# Fitting a helical minibinder to an LPP20-like lipoprotein

A site that mixes hydrocarbon with charge poses a double problem: a binder has to cover the greasy side chains while leaving the charged ones with either water or a partner. The target here, a bacterial lipoprotein LPP20-like domain-containing protein, presented such a surface across its helices, strands and loops. All structures and binding effects described here were computed, not measured.

Target sequence: MKVKPLIASLFMAGMLSACSSTSDNSASSSRVNVPDWVLNPVVENGIAAADCIKYSGNISIDQKMAVANARLALAQQIETRIEGLDKTFANRVDANDKTTVGSTFSSVSKQLTKQTLRGSRVVKADIVDIAGKDYFCALTTLSPELTKTLFQDLVKETKVKINPQDEQFLYQEFKAFKAEQDLEKEIARLTN

Starting minibinder, 63 residues: NPETEEQRRRKAKYRRFIAILQAEIEKVEEASKTASGKQYRENETYIARMQLLIDRLQLLIAQ

Predicted starting complex, target first:
């Protein structure tokens, strides 16, 4: 008597991802030694920036210069966020007017940014080893409250009518940290 | 994890940025051989800023 061939029922066993160990997080040891507050400064719902100066051996002078440089870096971060508002407004909130200038918020920002920076705070200052050399670094922040106030003042000064839903969307974009955009903008500033 | 084409393009862009920053560091290091006082400290400060950006880019590439 002939035996019927067995139908091989293939259960596709979920293969554990053969995620090879090709990710090598130890490629550069210098990254491990830099504190995160210098390398990647952030504050929840606010704006943060850090900057460093070469250590001179005079902490009093170095601290003053590092703080001044970190405030300048904070101003540059604020400028980047305001330019992001212009892009978001042109692309998402006012998409039907292709002739809208990409400077709606940045055209009114200069005095407001200068005034807002007076309320910024130094949160950390310390000597940091960067690539085997000593630097004095400072971290400056704009608080969540001042970040919100700056946004509200920017909207007011544009004199553009923005419905509450679109304003809320712009605010969420303004306060969001966007590591890739911030990084690319910093590179452009330094290399030009 | 397999990389998407978008991830590959992004990492290639980051490697190009690293090369640009490394070249600028090398240029400033050469200029610093004849710099002193304030200029030397300003050059070293500028180098540190670029090195920190390189470190951030390397972290993003490594994921």
């Amino acid at each position: 008597m002939k035996v019927k061939p067995l139908i091989a029922s293939l259960f596709m066993a979920g293969m554990l991802s053969a995620c090879s160990s090709t990710s090598d997080n130890s490629a550069s040891s210098s990254r491990v030694n830099v504190p995160d507050w210098v390398l990647n400064p952030v504050v929840e719902n606010g704006i943060a920036a850090a900057d460093c100066i070469k250590y001179s051996g005079n902490i009093s002078i170095d601290q003053k210069m590092a703080v001044a440089n970190a405030r300048l870096a904070l101003a540059q971060q604020i400028e980047t966020r305001i330019e992001g508002l212009d892009k978001t407004f042109a692309n998402r909130v006012d998409a039907n007017d292709k002739t809208t200038v990409g400077s709606t918020f940045s055209s009114v920002s200069k005095q407001l940014t200068k005034q807002t920076l007076r309320g910024s705070r130094v949160v950390k200052a310390d000597i940091v080893d960067i690539a085997g050399k000593d630097y004095f670094c400072a971290l400056t922040t704009l608080s969540p409250e001042l970040t919100k106030t700056l946004f509200q003042d920017l909207v007011k000064e544009t004199k553009v009518k923005i419905n509450p839903q679109d304003e809320q969307f712009l605010y969420q974009e303004f306060k969001a940290f966007k590591a890739e955009q911030d990084l690319e903008k910093e590179i452009a500033r330094l290399t030009n | 994890n397999p990389e998407t084409e978008e991830q590959r393009r992004r990492k290639a862009k980051y490697r190009r940025f690293i090369a640009i920053l490394q070249a600028e560091i090398e240029k400033v290091e050469e200029a610093s051989k004849t710099a002193s006082g304030k200029q030397y400290r300003e050059n070293e400060t500028y180098i540190a800023r670029m090195q920190l950006l390189i470190d951030r880019l390397q972290l993003l590439i490594a994921q």

The binder's first helix lay against the target helix bearing Glu180, Glu184 and Ile187. Its second helix ran from the target strand around Lys54, past Leu190, to Val34 and Leu39. Each variant was built on the current lead, initially this starting design, and compared with it.

## The second helix and its polar partners

The R41H variant was predicted to be an equivalent binder. On the second helix, Arg41 had rested against target Lys54 and Ser56. Histidine kept those neighbours, added Ile53 and hydrogen-bonded to the Lys54 backbone. The additions brought no clear advantage, and arginine stayed.

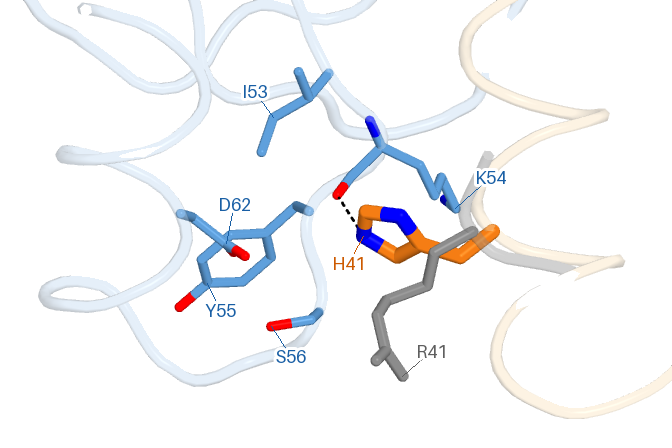
R41H, with the old side chain gray, the new one orange, and target residues including Ile53, Lys54 and Ser56 blue. The close-ups each come from a single predicted structure, whose polar contacts are dashed; the text counts only contacts that most of the models share.

After R49S, the binder was expected to hold the target far more loosely than the current lead. Binder Arg49 had formed a salt bridge with target Asp51 while leaning on Leu190. Serine is short and uncharged, so it probably could do neither job, although the variant could not be placed reliably on the target.

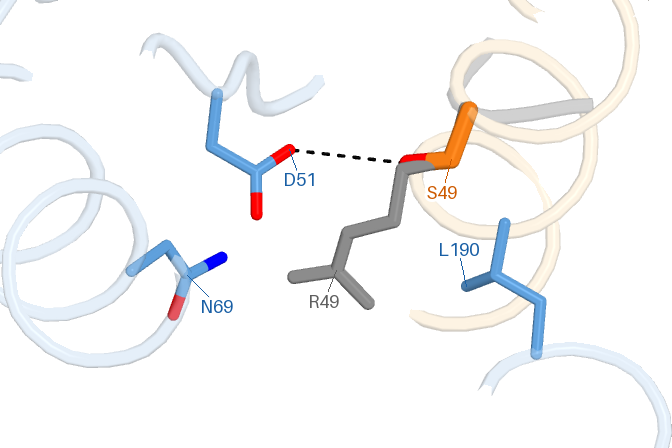
R49S beside target Asp51, Asn69 and Leu190.

With L59R made, predicted binding was comparable. Binder Leu59 had touched target Leu39, whereas arginine paired with Asp36. A salt bridge apparently offset the lost hydrophobic contact, and the swap was not kept.

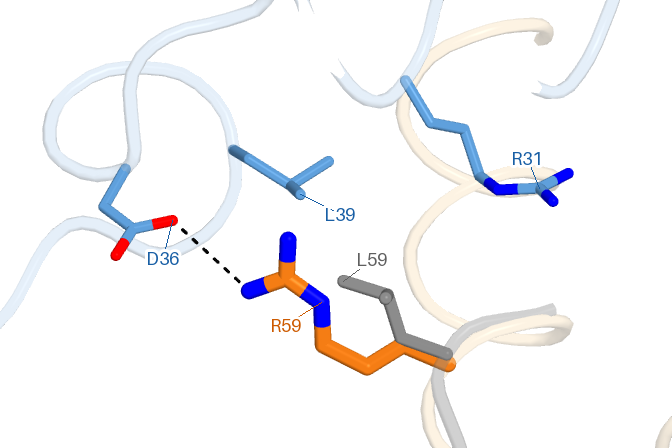
L59R near target Arg31, Asp36 and Leu39.

The computed consequence of L57W with L59D was greatly weakened binding. Binder Leu57 had nestled against target Leu183 and Ile187, and Leu59 against Leu39. No dependable arrangement emerged for the variant. Tryptophan may have been too bulky, or aspartate unwelcome beside hydrocarbon, but the effects could not be separated.

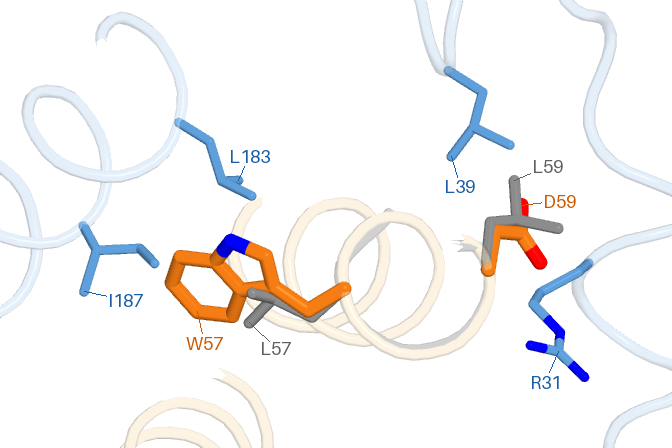
L57W and L59D laid onto the earlier design's pose, with target Leu39, Leu183 and Ile187.

## Along the target's C-terminal helix

For the M50E variant, modelled binding persisted essentially unchanged. Both methionine and glutamate only grazed target Leu190, suggesting a peripheral position that could tolerate charge. Binder Arg49 lost its own contact with Leu190 at no evident cost. Methionine was retained.

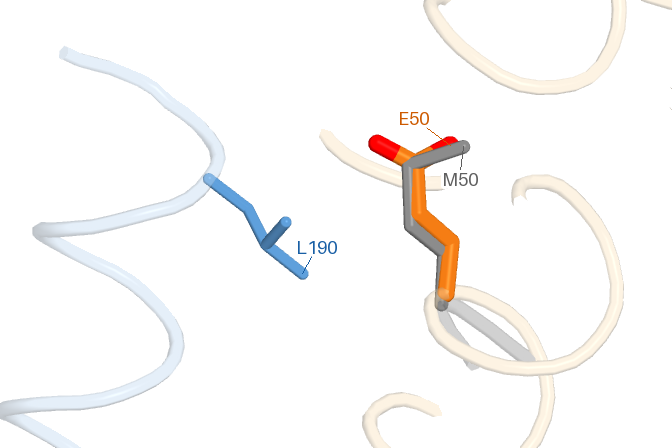
M50E next to target Leu190.

Carrying R10N, the binder was predicted to bind like the current lead. Arg10, on the first helix, had lain against target Glu180 and formed a salt bridge with it. Asparagine scarcely reached that residue, and the binder shifted. This ion pair therefore seemed dispensable, though the swap was not adopted.

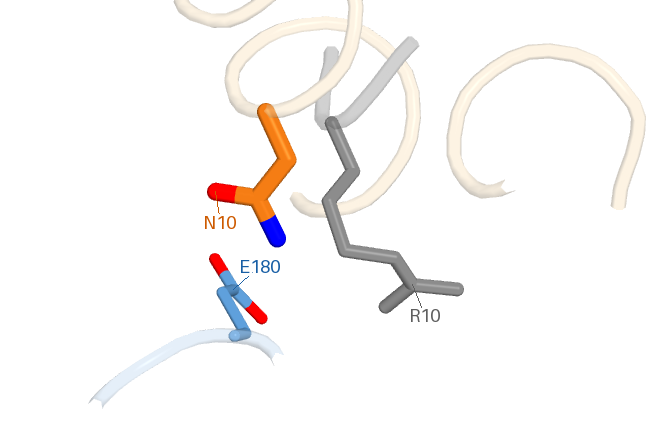
R10N opposite target Glu180.

## The middle and end of the second helix

The variant combining E24K and Q51Y was predicted to be an improved binder, and became the current lead. On the first helix, Glu24 had lacked a lasting target contact, and lysine just brushed Leu190. On the second, Gln51 had met target Ile130, whereas tyrosine lay on Ala131. Binder Leu21 also lost touch with target Ile187. The aromatic ring may have covered the surface better, or lysine may have suited the acidic target helix; neither swap was tested alone.

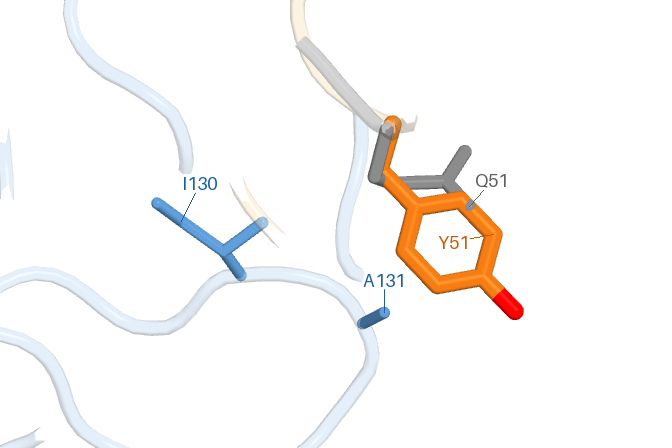
Q51Y with target Ile130 and Ala131.

After L53Y and R56E, the binder's predicted hold was far looser. Binder Leu53 had sat among target Leu183, Glu186, Ile187 and Leu190, while Arg56 had touched Leu39 and Leu183 and paired with Glu186. The variant gave no trustworthy bound structure. Crowding by tyrosine and repulsion between glutamates were both plausible causes.

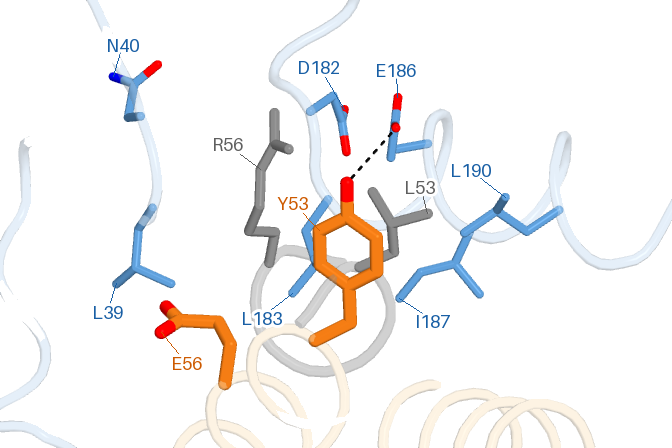
L53Y and R56E amid target Leu39, Leu183, Glu186, Ile187 and Leu190.

Once A48G was made, binding was expected to be better, and the swap was carried forward. Binder Ala48 had pressed against target Ile130 and Tyr135; glycine instead made a backbone hydrogen bond to Tyr135. Glycine usually costs a helix some stability, but removing the methyl group may have let the backbone approach the target strand more closely.

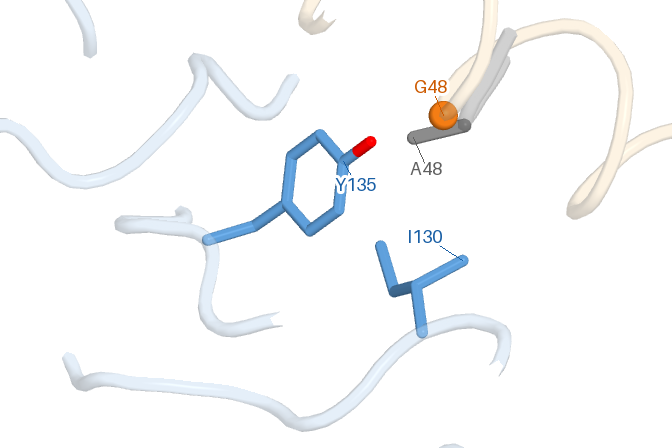
A48G facing target Ile130 and Tyr135.

The modelled consequence of D55Y was strengthened binding, and this swap also joined the current lead. Binder Asp55 had only skimmed target Ser30, Val34 and Leu39, whereas tyrosine settled against them. A broad, uncharged ring probably suited this largely nonpolar patch better than a short carboxylate, which is costly to remove from water.

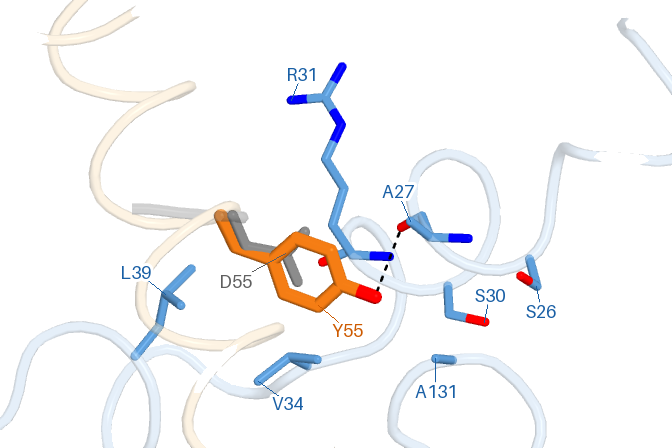
D55Y among target residues including Ser30, Val34 and Leu39.

For the L57M variant, predicted binding stayed about the same. Methionine, similarly greasy but more flexible, kept leucine's contacts with target Leu183 and Ile187. Binder Tyr14 gained contact with target Leu183, while binder Phe17 and Ile20 lost Glu184 and Thr191, respectively. Leucine remained in place.

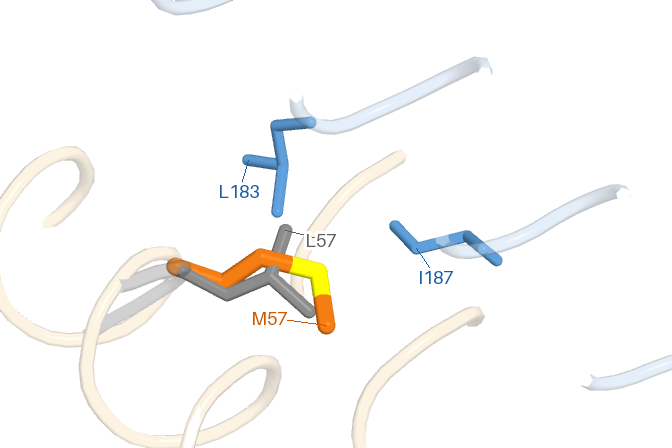
L57M with target Leu183 and Ile187, the old binder laid onto the new pose.

Carrying L52G and Y55A, the binder was computed to bind worse than the current lead. Binder Leu52 had fitted against target Val34, Val38 and Ile130, but glycine hardly reached Val34 and Leu39. Ala55 kept target Val34 and found Val32, giving up Ser30 and Leu39. Binder Tyr51 and Ile54 also met Val32, and binder Glu29 paired with target Lys133. These gains apparently could not replace the hydrophobic bulk that the swaps jointly removed.

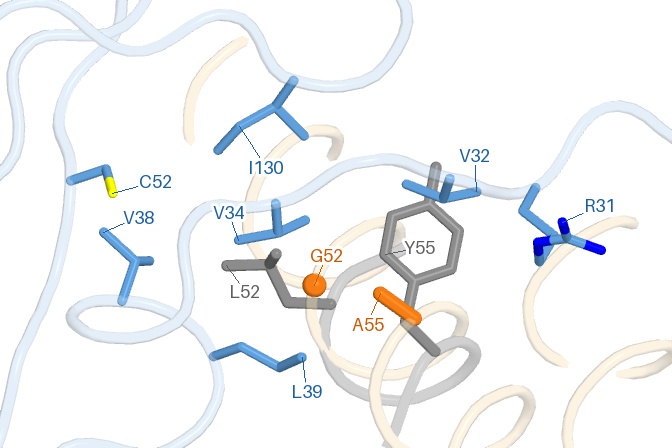
L52G and Y55A near target Val32, Val34, Val38, Leu39 and Ile130.

## Around the rim of the interface

The predicted verdict on R41H with Q58E was an equivalent binder. In the current lead, Arg41 had touched target Ser56 and paired with Asp62. Histidine traded these for contacts with Ile53, Lys54 and Met65, keeping the hydrogen bond to the Lys54 backbone. Binder Gln58 had no regular partner, whereas glutamate paired with target Arg31, and binder Leu52 gained target Cys52. Gains and losses may have cancelled, and neither swap was kept.

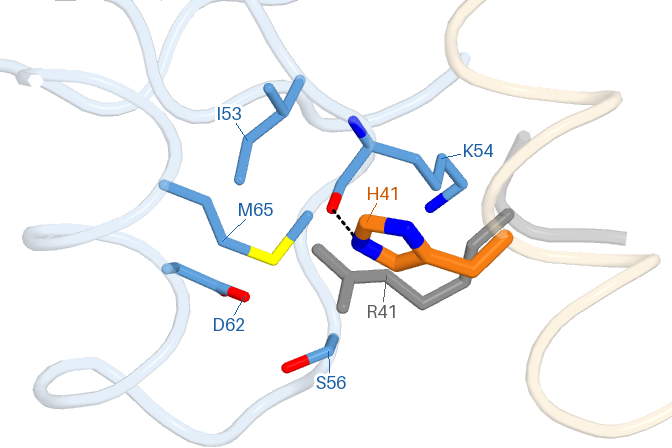
R41H with target Ile53, Lys54, Ser56, Asp62 and Met65.

After L57T, the binder was expected to hold on about as tightly as the current lead, which stood. The smaller threonine retained target Leu183 but lost Ile187. Binder Tyr14 left target Glu180 to contact Leu183 and Ile187 and hydrogen-bond to Glu184, perhaps compensating for the missing bulk. Binder Lys13 also lost its salt bridge to Glu180.

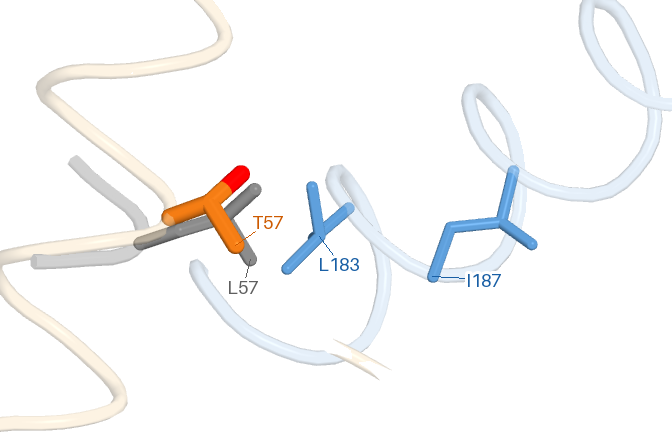
L57T beside target Leu183 and Ile187.

With Y46L and Q58E made together, computed binding was comparable, and neither was adopted. Binder Leu46 still lay on target Leu190 but lacked tyrosine's hydrogen bond to its backbone. Glu58 again paired with target Arg31, while binder Leu53 lost contact with Leu183 and Leu190. The new salt bridge may have balanced these losses, or each effect may have been small.

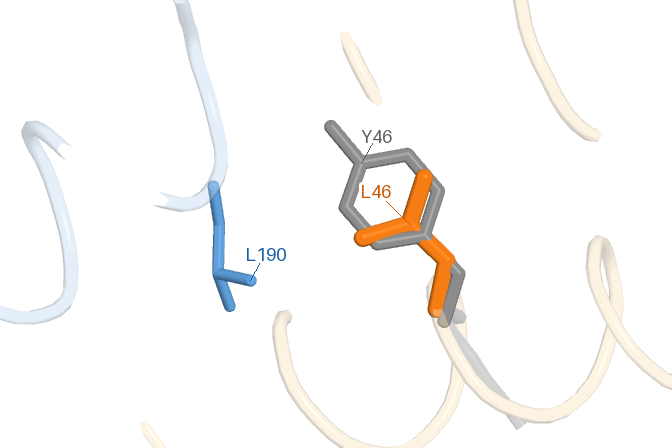
Y46L alongside target Leu190.

The predicted consequence of Y51I was preserved binding. Isoleucine kept tyrosine's contact with target Ala131 and added Ile130, suggesting that this position did not require an aromatic ring. Tyrosine stayed.

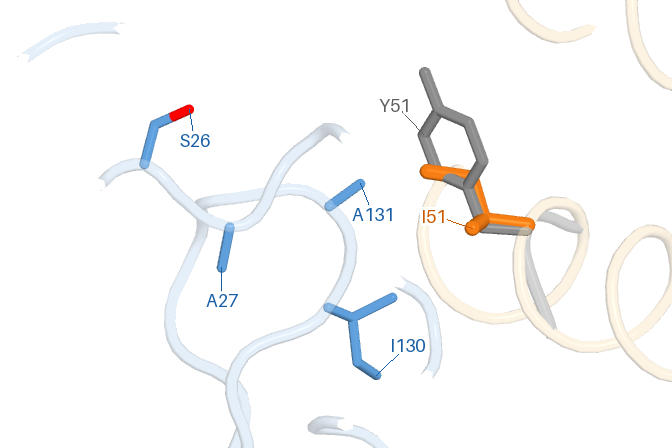
Y51I near target Ser26, Ala27, Ile130 and Ala131.

For the S32N variant, modelled binding was essentially unchanged. Neither side chain at this first-helix position engaged the target consistently, which probably explained the result. The swap was left out.

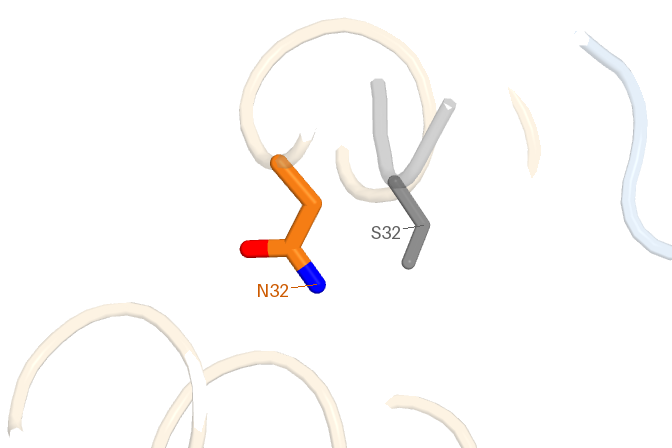
S32N, with no target residue close enough to be drawn.

## The whole interface

The best design carried E24K, A48G, Q51Y and D55Y. It was predicted to bind far better than the starting design, with a confidently modelled interface.

Final sequence: NPETEEQRRRKAKYRRFIAILQAKIEKVEEASKTASGKQYRENETYIGRMYLLIYRLQLLIAQ

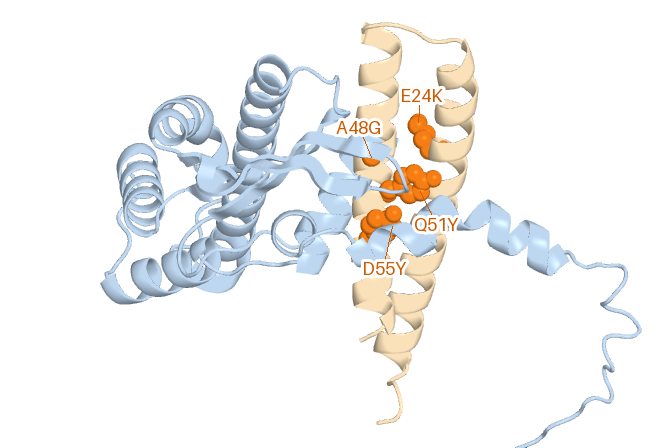
The final complex, with the target pale blue, the binder pale orange and side chains that differ from the start as orange spheres.

The predictions favored a second helix with a hydrophobic centre: Leu52 against target Val34, Val38 and Ile130, and Leu53 against Leu183, Ile187 and Leu190. Long, positive side chains flanked it, with Arg49 reaching target Asp51 and Arg56 reaching Asp182 and Glu186. Of these binder residues, only Arg49 was tested alone. The predictions also favored glycine at binder position 48, close to target Tyr135, and tyrosine at 55, over Val34 and Leu39.

Other binder positions were more permissive. Tyrosine or isoleucine served at 51, and leucine, methionine or threonine at 57, while variants with new salt bridges at the rim showed no net gain. What the predictions argued against was shortening Arg49 to serine, stripping positions 52 and 55 together, or combining a bulky aromatic at 53 or 57 with an acid at 56 or 59, respectively.